Side-chain changes in a minibinder against an Acinetobacter OmpA family protein

The starting design was a helical minibinder of 73 residues that laid its first and third helices against the target, an OmpA family protein from Acinetobacter.

Target sequence: MNNLLLTVDNNGKPIILNNDGTTINNCPIRENALNNVIKPIEPSLDNINLAADSLFKFNGGKLTDLLPAGKSSLNELATKLNNQYARIDMIKLTGHTDRLGSEKYNQQLALQRALTVKNYLMNQGIAADKLSFASAGETQPVTNGCFDVQDRNALKACLQADRRVDVQILGIKKP

Starting design: SLEEHYKKLYDYATQLLVKIFAENAGKDLTKEEVLAKGREELAKTGFSEEDKAIILDIMAKHFPIFKKFFSSQ

On the binder's helix 1, Y10 rested against target I41 and D11 formed a salt bridge with target R87. On helix 3, H62, I65, F66 and F69 covered a largely nonpolar target surface that included P43, L45, M90 and L170. All structures were computed, and each effect came from comparing predicted interfaces rather than from measurement. Each mutant was made from the best design so far, the incumbent, and judged against it.

1. F to E at position 69 was predicted to be strongly deleterious. The ring had lain among target L45, M90, I91, K92, Q168 and L170, and the mutant could not be placed reliably. A carboxylate probably suited this greasy site poorly.

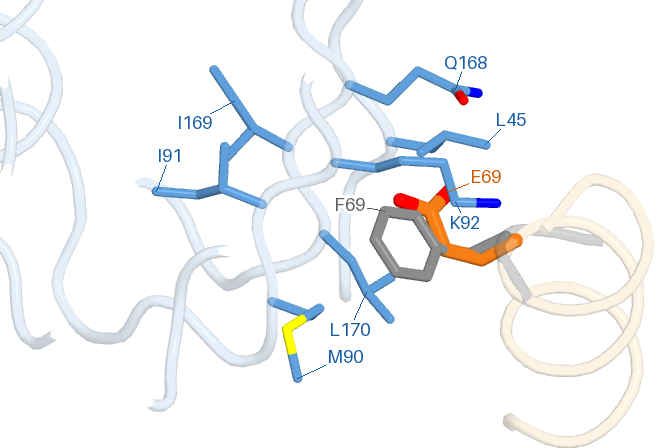
F to E at position 69 on the earlier pose, with the old side chain gray, the new one orange, and target residues including L45, M90 and L170 blue. Each close-up shows one of several predicted models, with close polar atoms joined by dashes; the description keeps to bonds found in a majority of the models.

2. V to K at position 18 was predicted to be neutral, and valine stayed. Valine had only grazed target D89 and M90. In a shifted pose, lysine hydrogen-bonded to the D89 backbone but approached the like charge of target K130, perhaps cancelling the gain.

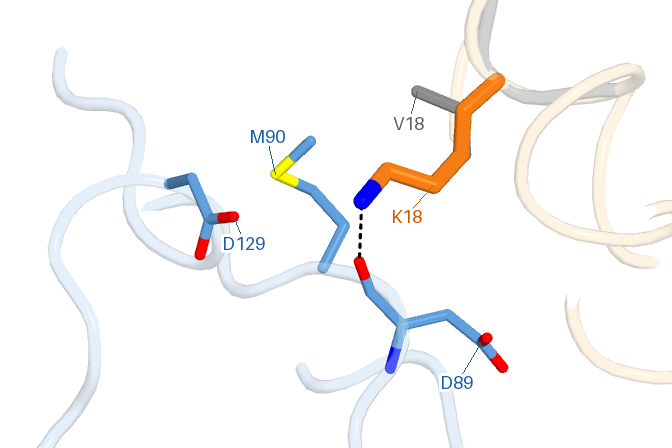
V to K at position 18 on the new pose, with target D89, M90 and D129.

3. For F to A at position 69, the prediction was deleterious. The ring's broad contact gave way to an uncertain pose. Since alanine adds no charge, the lost nonpolar bulk itself appeared to matter.

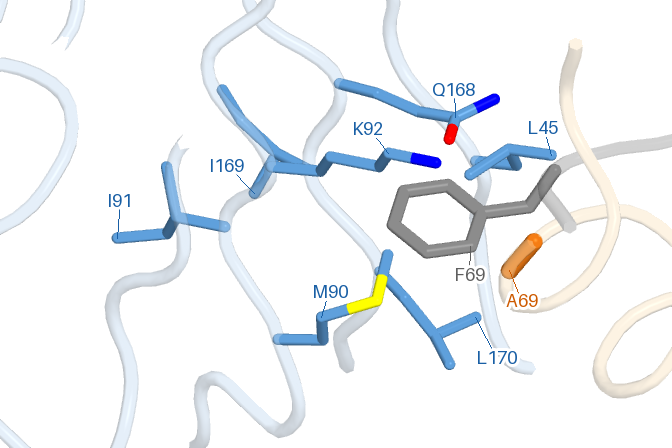
F to A at position 69, with target L45, M90, K92 and L170.

4. Together, D to E at position 57 and K to R at position 61 were predicted to be strongly beneficial, and this mutant became the incumbent. Aspartate had sat near the like charge of target E31, whereas glutamate lay against target I16. Lysine had skimmed target N35, whereas arginine hydrogen-bonded to the target's N2 backbone and leaned on its N3 and L4. Less repulsion and longer reach may both have helped, but neither change was tested alone.

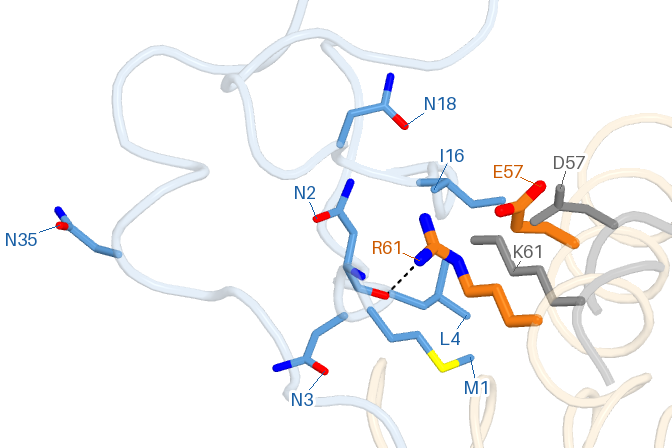
D to E at position 57 and K to R at position 61, with target N2, N3, L4 and I16.

5. R to W at position 61 was predicted to be strongly deleterious. Tryptophan kept arginine's contacts, but binder L2 lost target T7, and binder Y6 lost target P40 and a hydrogen bond to the target's I41 backbone. Accommodating the rigid ring may have disturbed helix 1.

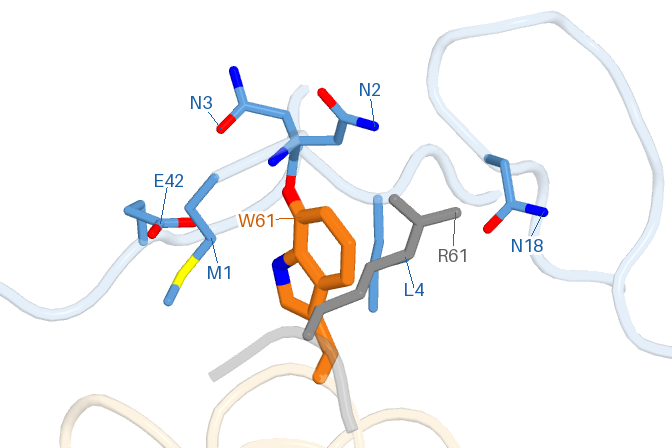
R to W at position 61, with target N2, N3 and L4.

6. T to G at position 14 was predicted to be beneficial and was carried forward. Threonine had hydrogen-bonded to target R87 and D89, which glycine scarcely reached. Removing the side chain perhaps let the binder settle differently: its Y10 backbone bonded to R87, its V18 met D89 and its F66 met target P43, although its L2 lost contacts.

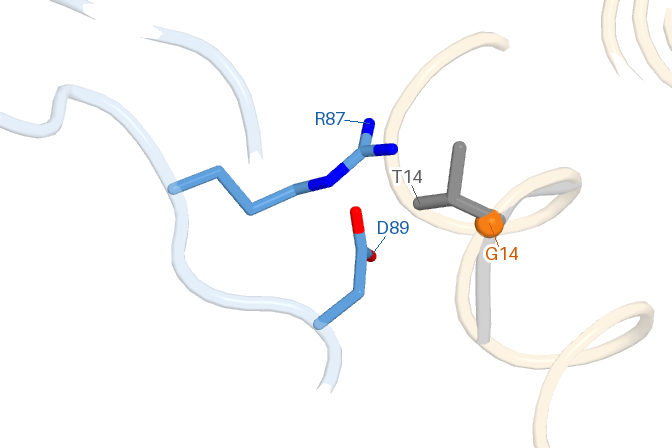
T to G at position 14 on the new pose, with target R87 and D89.

7. I to M at position 65 had a deleterious predicted effect. Methionine still touched target P43 and L45 but gave up S44 and L170, suggesting that branched isoleucine filled this site better.

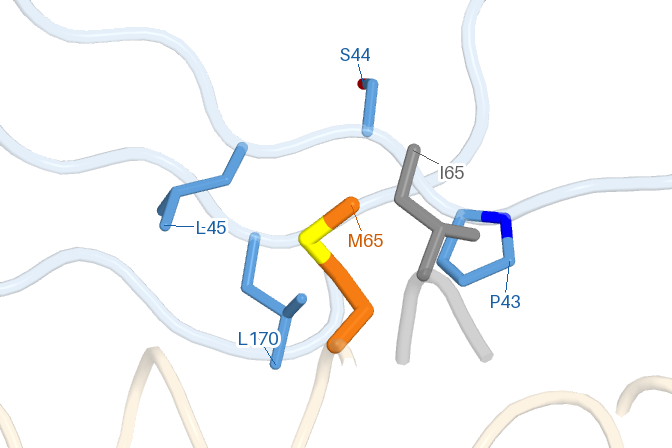
I to M at position 65, with target P43, S44, L45 and L170.

8. R to M at position 61 was predicted to be neutral and was not kept. In this incumbent, arginine only brushed target N35 and E42. Methionine lay against target L4 in a shifted pose, so a positive charge seemed dispensable here.

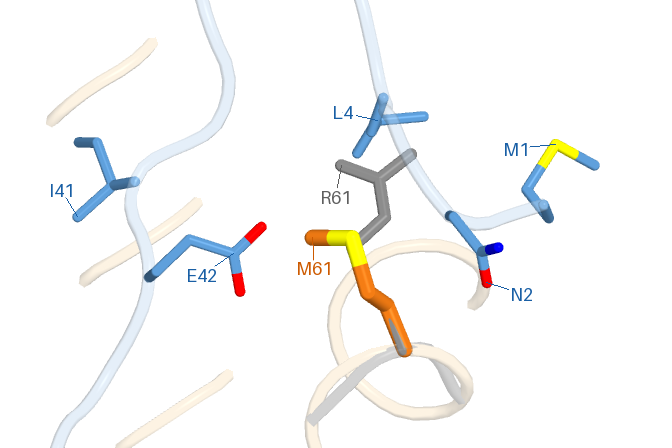
R to M at position 61 on the new pose, with target N2, L4 and E42.

9. Combining I to M at position 65 with F to V at position 66 was predicted to be strongly deleterious. The original pair had covered target P43, S44, L45, D89 and L170, and the mutant had no dependable placement. Methionine alone had cost less, so losing the aromatic ring probably added to the damage.

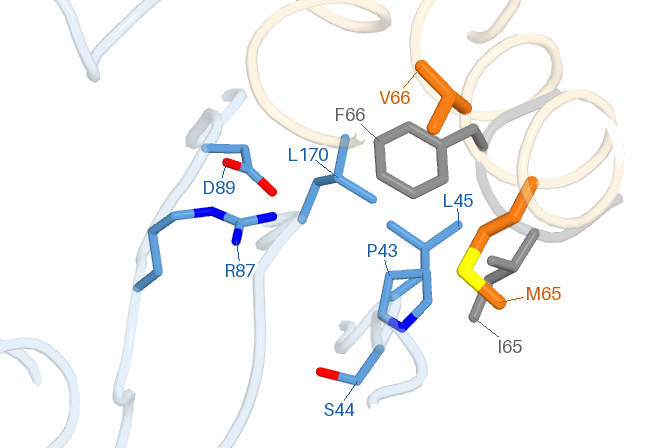
I to M at position 65 and F to V at position 66, with target P43, L45, D89 and L170.

10. With K to R at position 52, the prediction was neutral and the incumbent stood. Neither side chain held a steady contact with the target, which probably explained the tolerance.

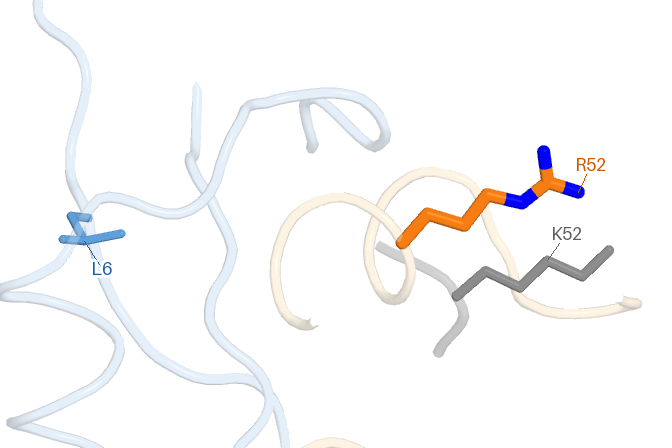
K to R at position 52, with target L6.

11. K to Y at position 68 and S to L at position 72 were jointly predicted to be strongly deleterious. Lysine had rested on target L45, and serine had hydrogen-bonded to target K92 and Q168. The mutant sat in a different pose, with both new residues against target I29. Losing the original contacts may have been responsible, but neither change could be singled out.

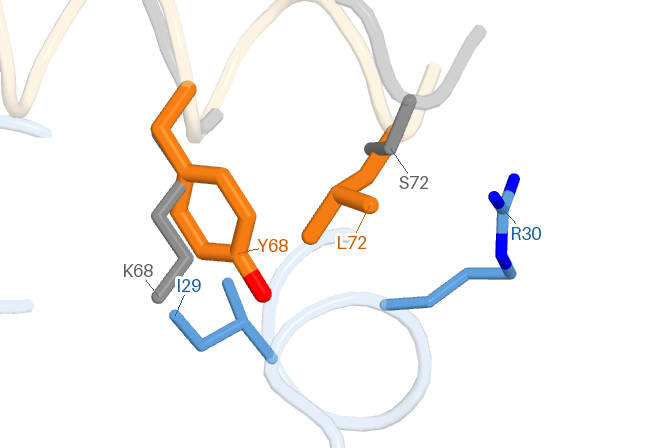
K to Y at position 68 and S to L at position 72 on the new pose, with target I29 and R30.

12. Y to K at position 6 was predicted to be neutral, leaving the incumbent in place. Tyrosine had touched target V37 and I38, while lysine lay along V37, P40 and I41, apparently an even trade.

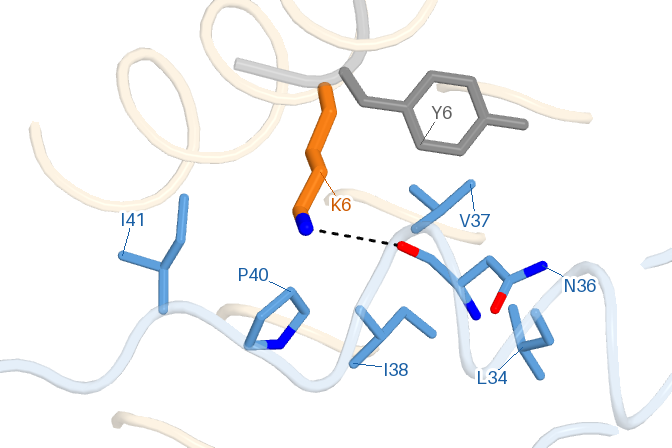
Y to K at position 6, with target V37, I38, P40 and I41.

13. Y to A at position 6 was predicted to be beneficial, giving a new incumbent. Alanine kept contact with target I38, the pose shifted, and binder L2 regained target T7, V8 and P14. A small side chain may have left room for this end of helix 1 to settle, as tyrosine and lysine had not.

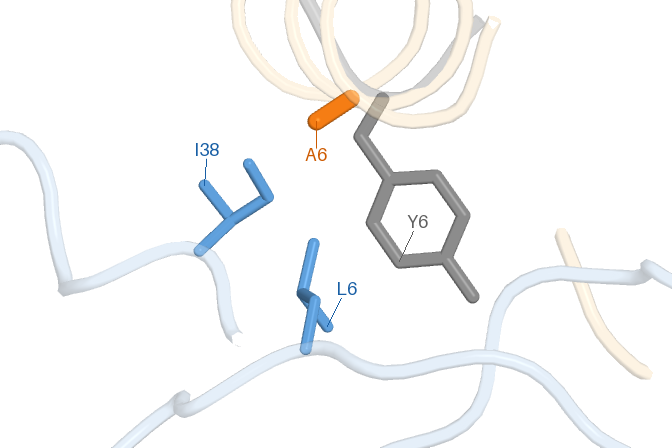
Y to A at position 6 on the new pose, with target L6 and I38.

14. E to A at position 57 had a neutral predicted effect, and glutamate was retained. Its packing against target I16 dwindled to a glancing touch, suggesting that this contact contributed little.

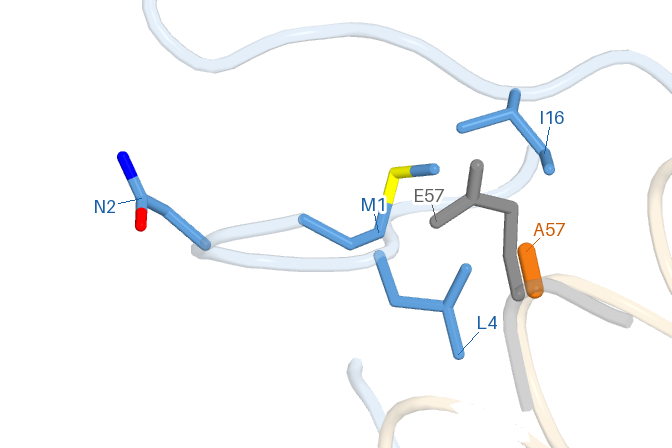
E to A at position 57, with target M1, L4 and I16.

15. H to R at position 62 was predicted to be strongly deleterious. Arginine kept histidine's contacts with target I41 and P43 and added a salt bridge to target E42. However, binder Y10 lost its hold on target I41 and R87, so the longer side chain may have cost more elsewhere than it gained locally.

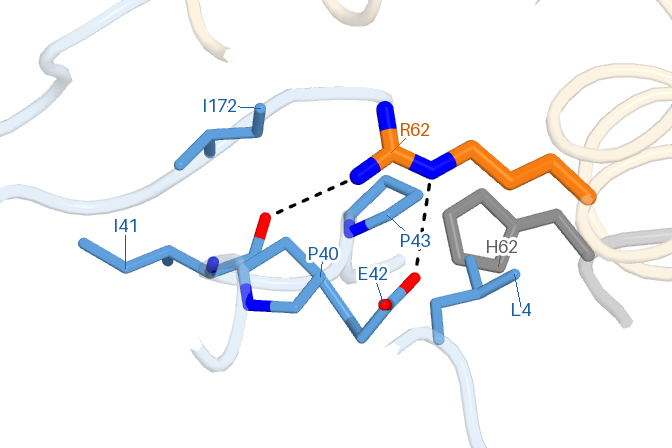
H to R at position 62, with target I41, E42 and P43.

16. For I to V at position 54, the prediction was neutral, and isoleucine stayed. Valine kept target I16 but no longer reached target L6 and P14, contacts that appeared expendable at this position.

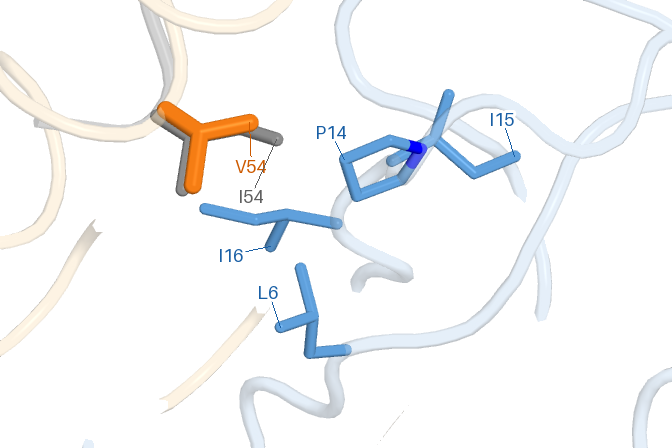
I to V at position 54, with target L6, P14 and I16.

17. D to N at position 11 was predicted to be strongly deleterious. The salt bridge with target R87 became an ordinary hydrogen bond. Because the two side chains are similar in size, the missing charge was the likely cause.

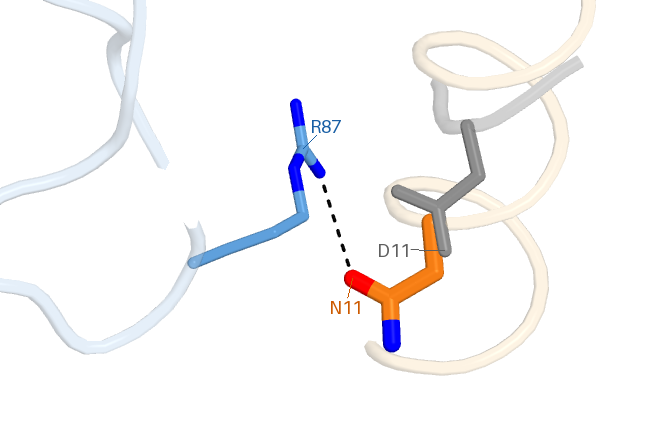
D to N at position 11, with target R87.

18. The mutant carrying I to V at position 58 and F to Y at position 69 was predicted to be strongly deleterious. Valine lost isoleucine's contact with target L4, while tyrosine kept most of the ring's neighbours but lost target I91. The pose shifted and binder L2 shed contacts. The shorter side chain, the added hydroxyl or both could have been responsible.

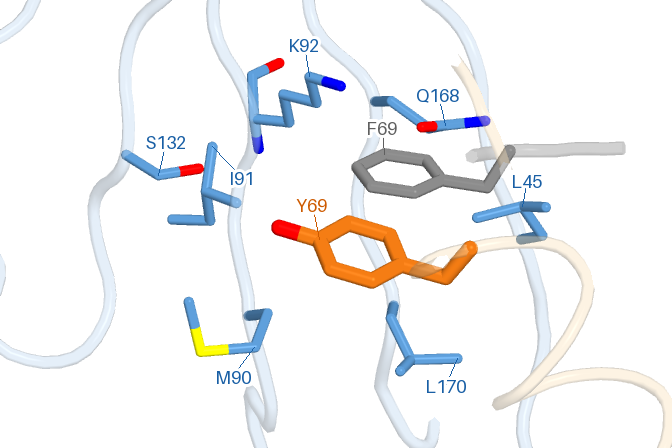
F to Y at position 69, with target L45, M90, I91, K92 and L170.

The best design overall was mutant 13, predicted to be far better than the start. It carried Y to A at position 6, T to G at position 14, D to E at position 57 and K to R at position 61.

Final design: SLEEHAKKLYDYAGQLLVKIFAENAGKDLTKEEVLAKGREELAKTGFSEEDKAIILEIMARHFPIFKKFFSSQ

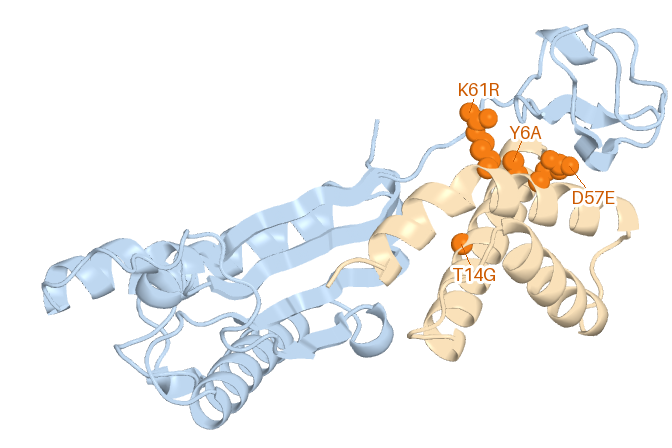
The final complex, with the target pale blue, the binder pale orange and the side chains that differ from the start as orange spheres.

Against this target, the predictions favored a closely fitted nonpolar face on the binder's helix 3: branched I65, probably aromatic F66, and F69 over target L45, M90 and L170. They also favored a negative charge at binder position 11 opposite target R87, histidine over arginine at 62, and small residues at 6 and 14. Binder E57 and R61 were favored as a pair, although alanine at 57 and methionine at 61 were each tolerated, as were the changes tried at 18, 52 and 54.

The predictions disfavored a small or acidic residue at binder position 69, methionine at 65, tryptophan at 61 and loss of charge at 11, along with the paired changes at 68 and 72 and at 58 and 69. Larger side chains at 61 and 62 that gained local contacts while helix 1 lost its own were also among the changes to avoid.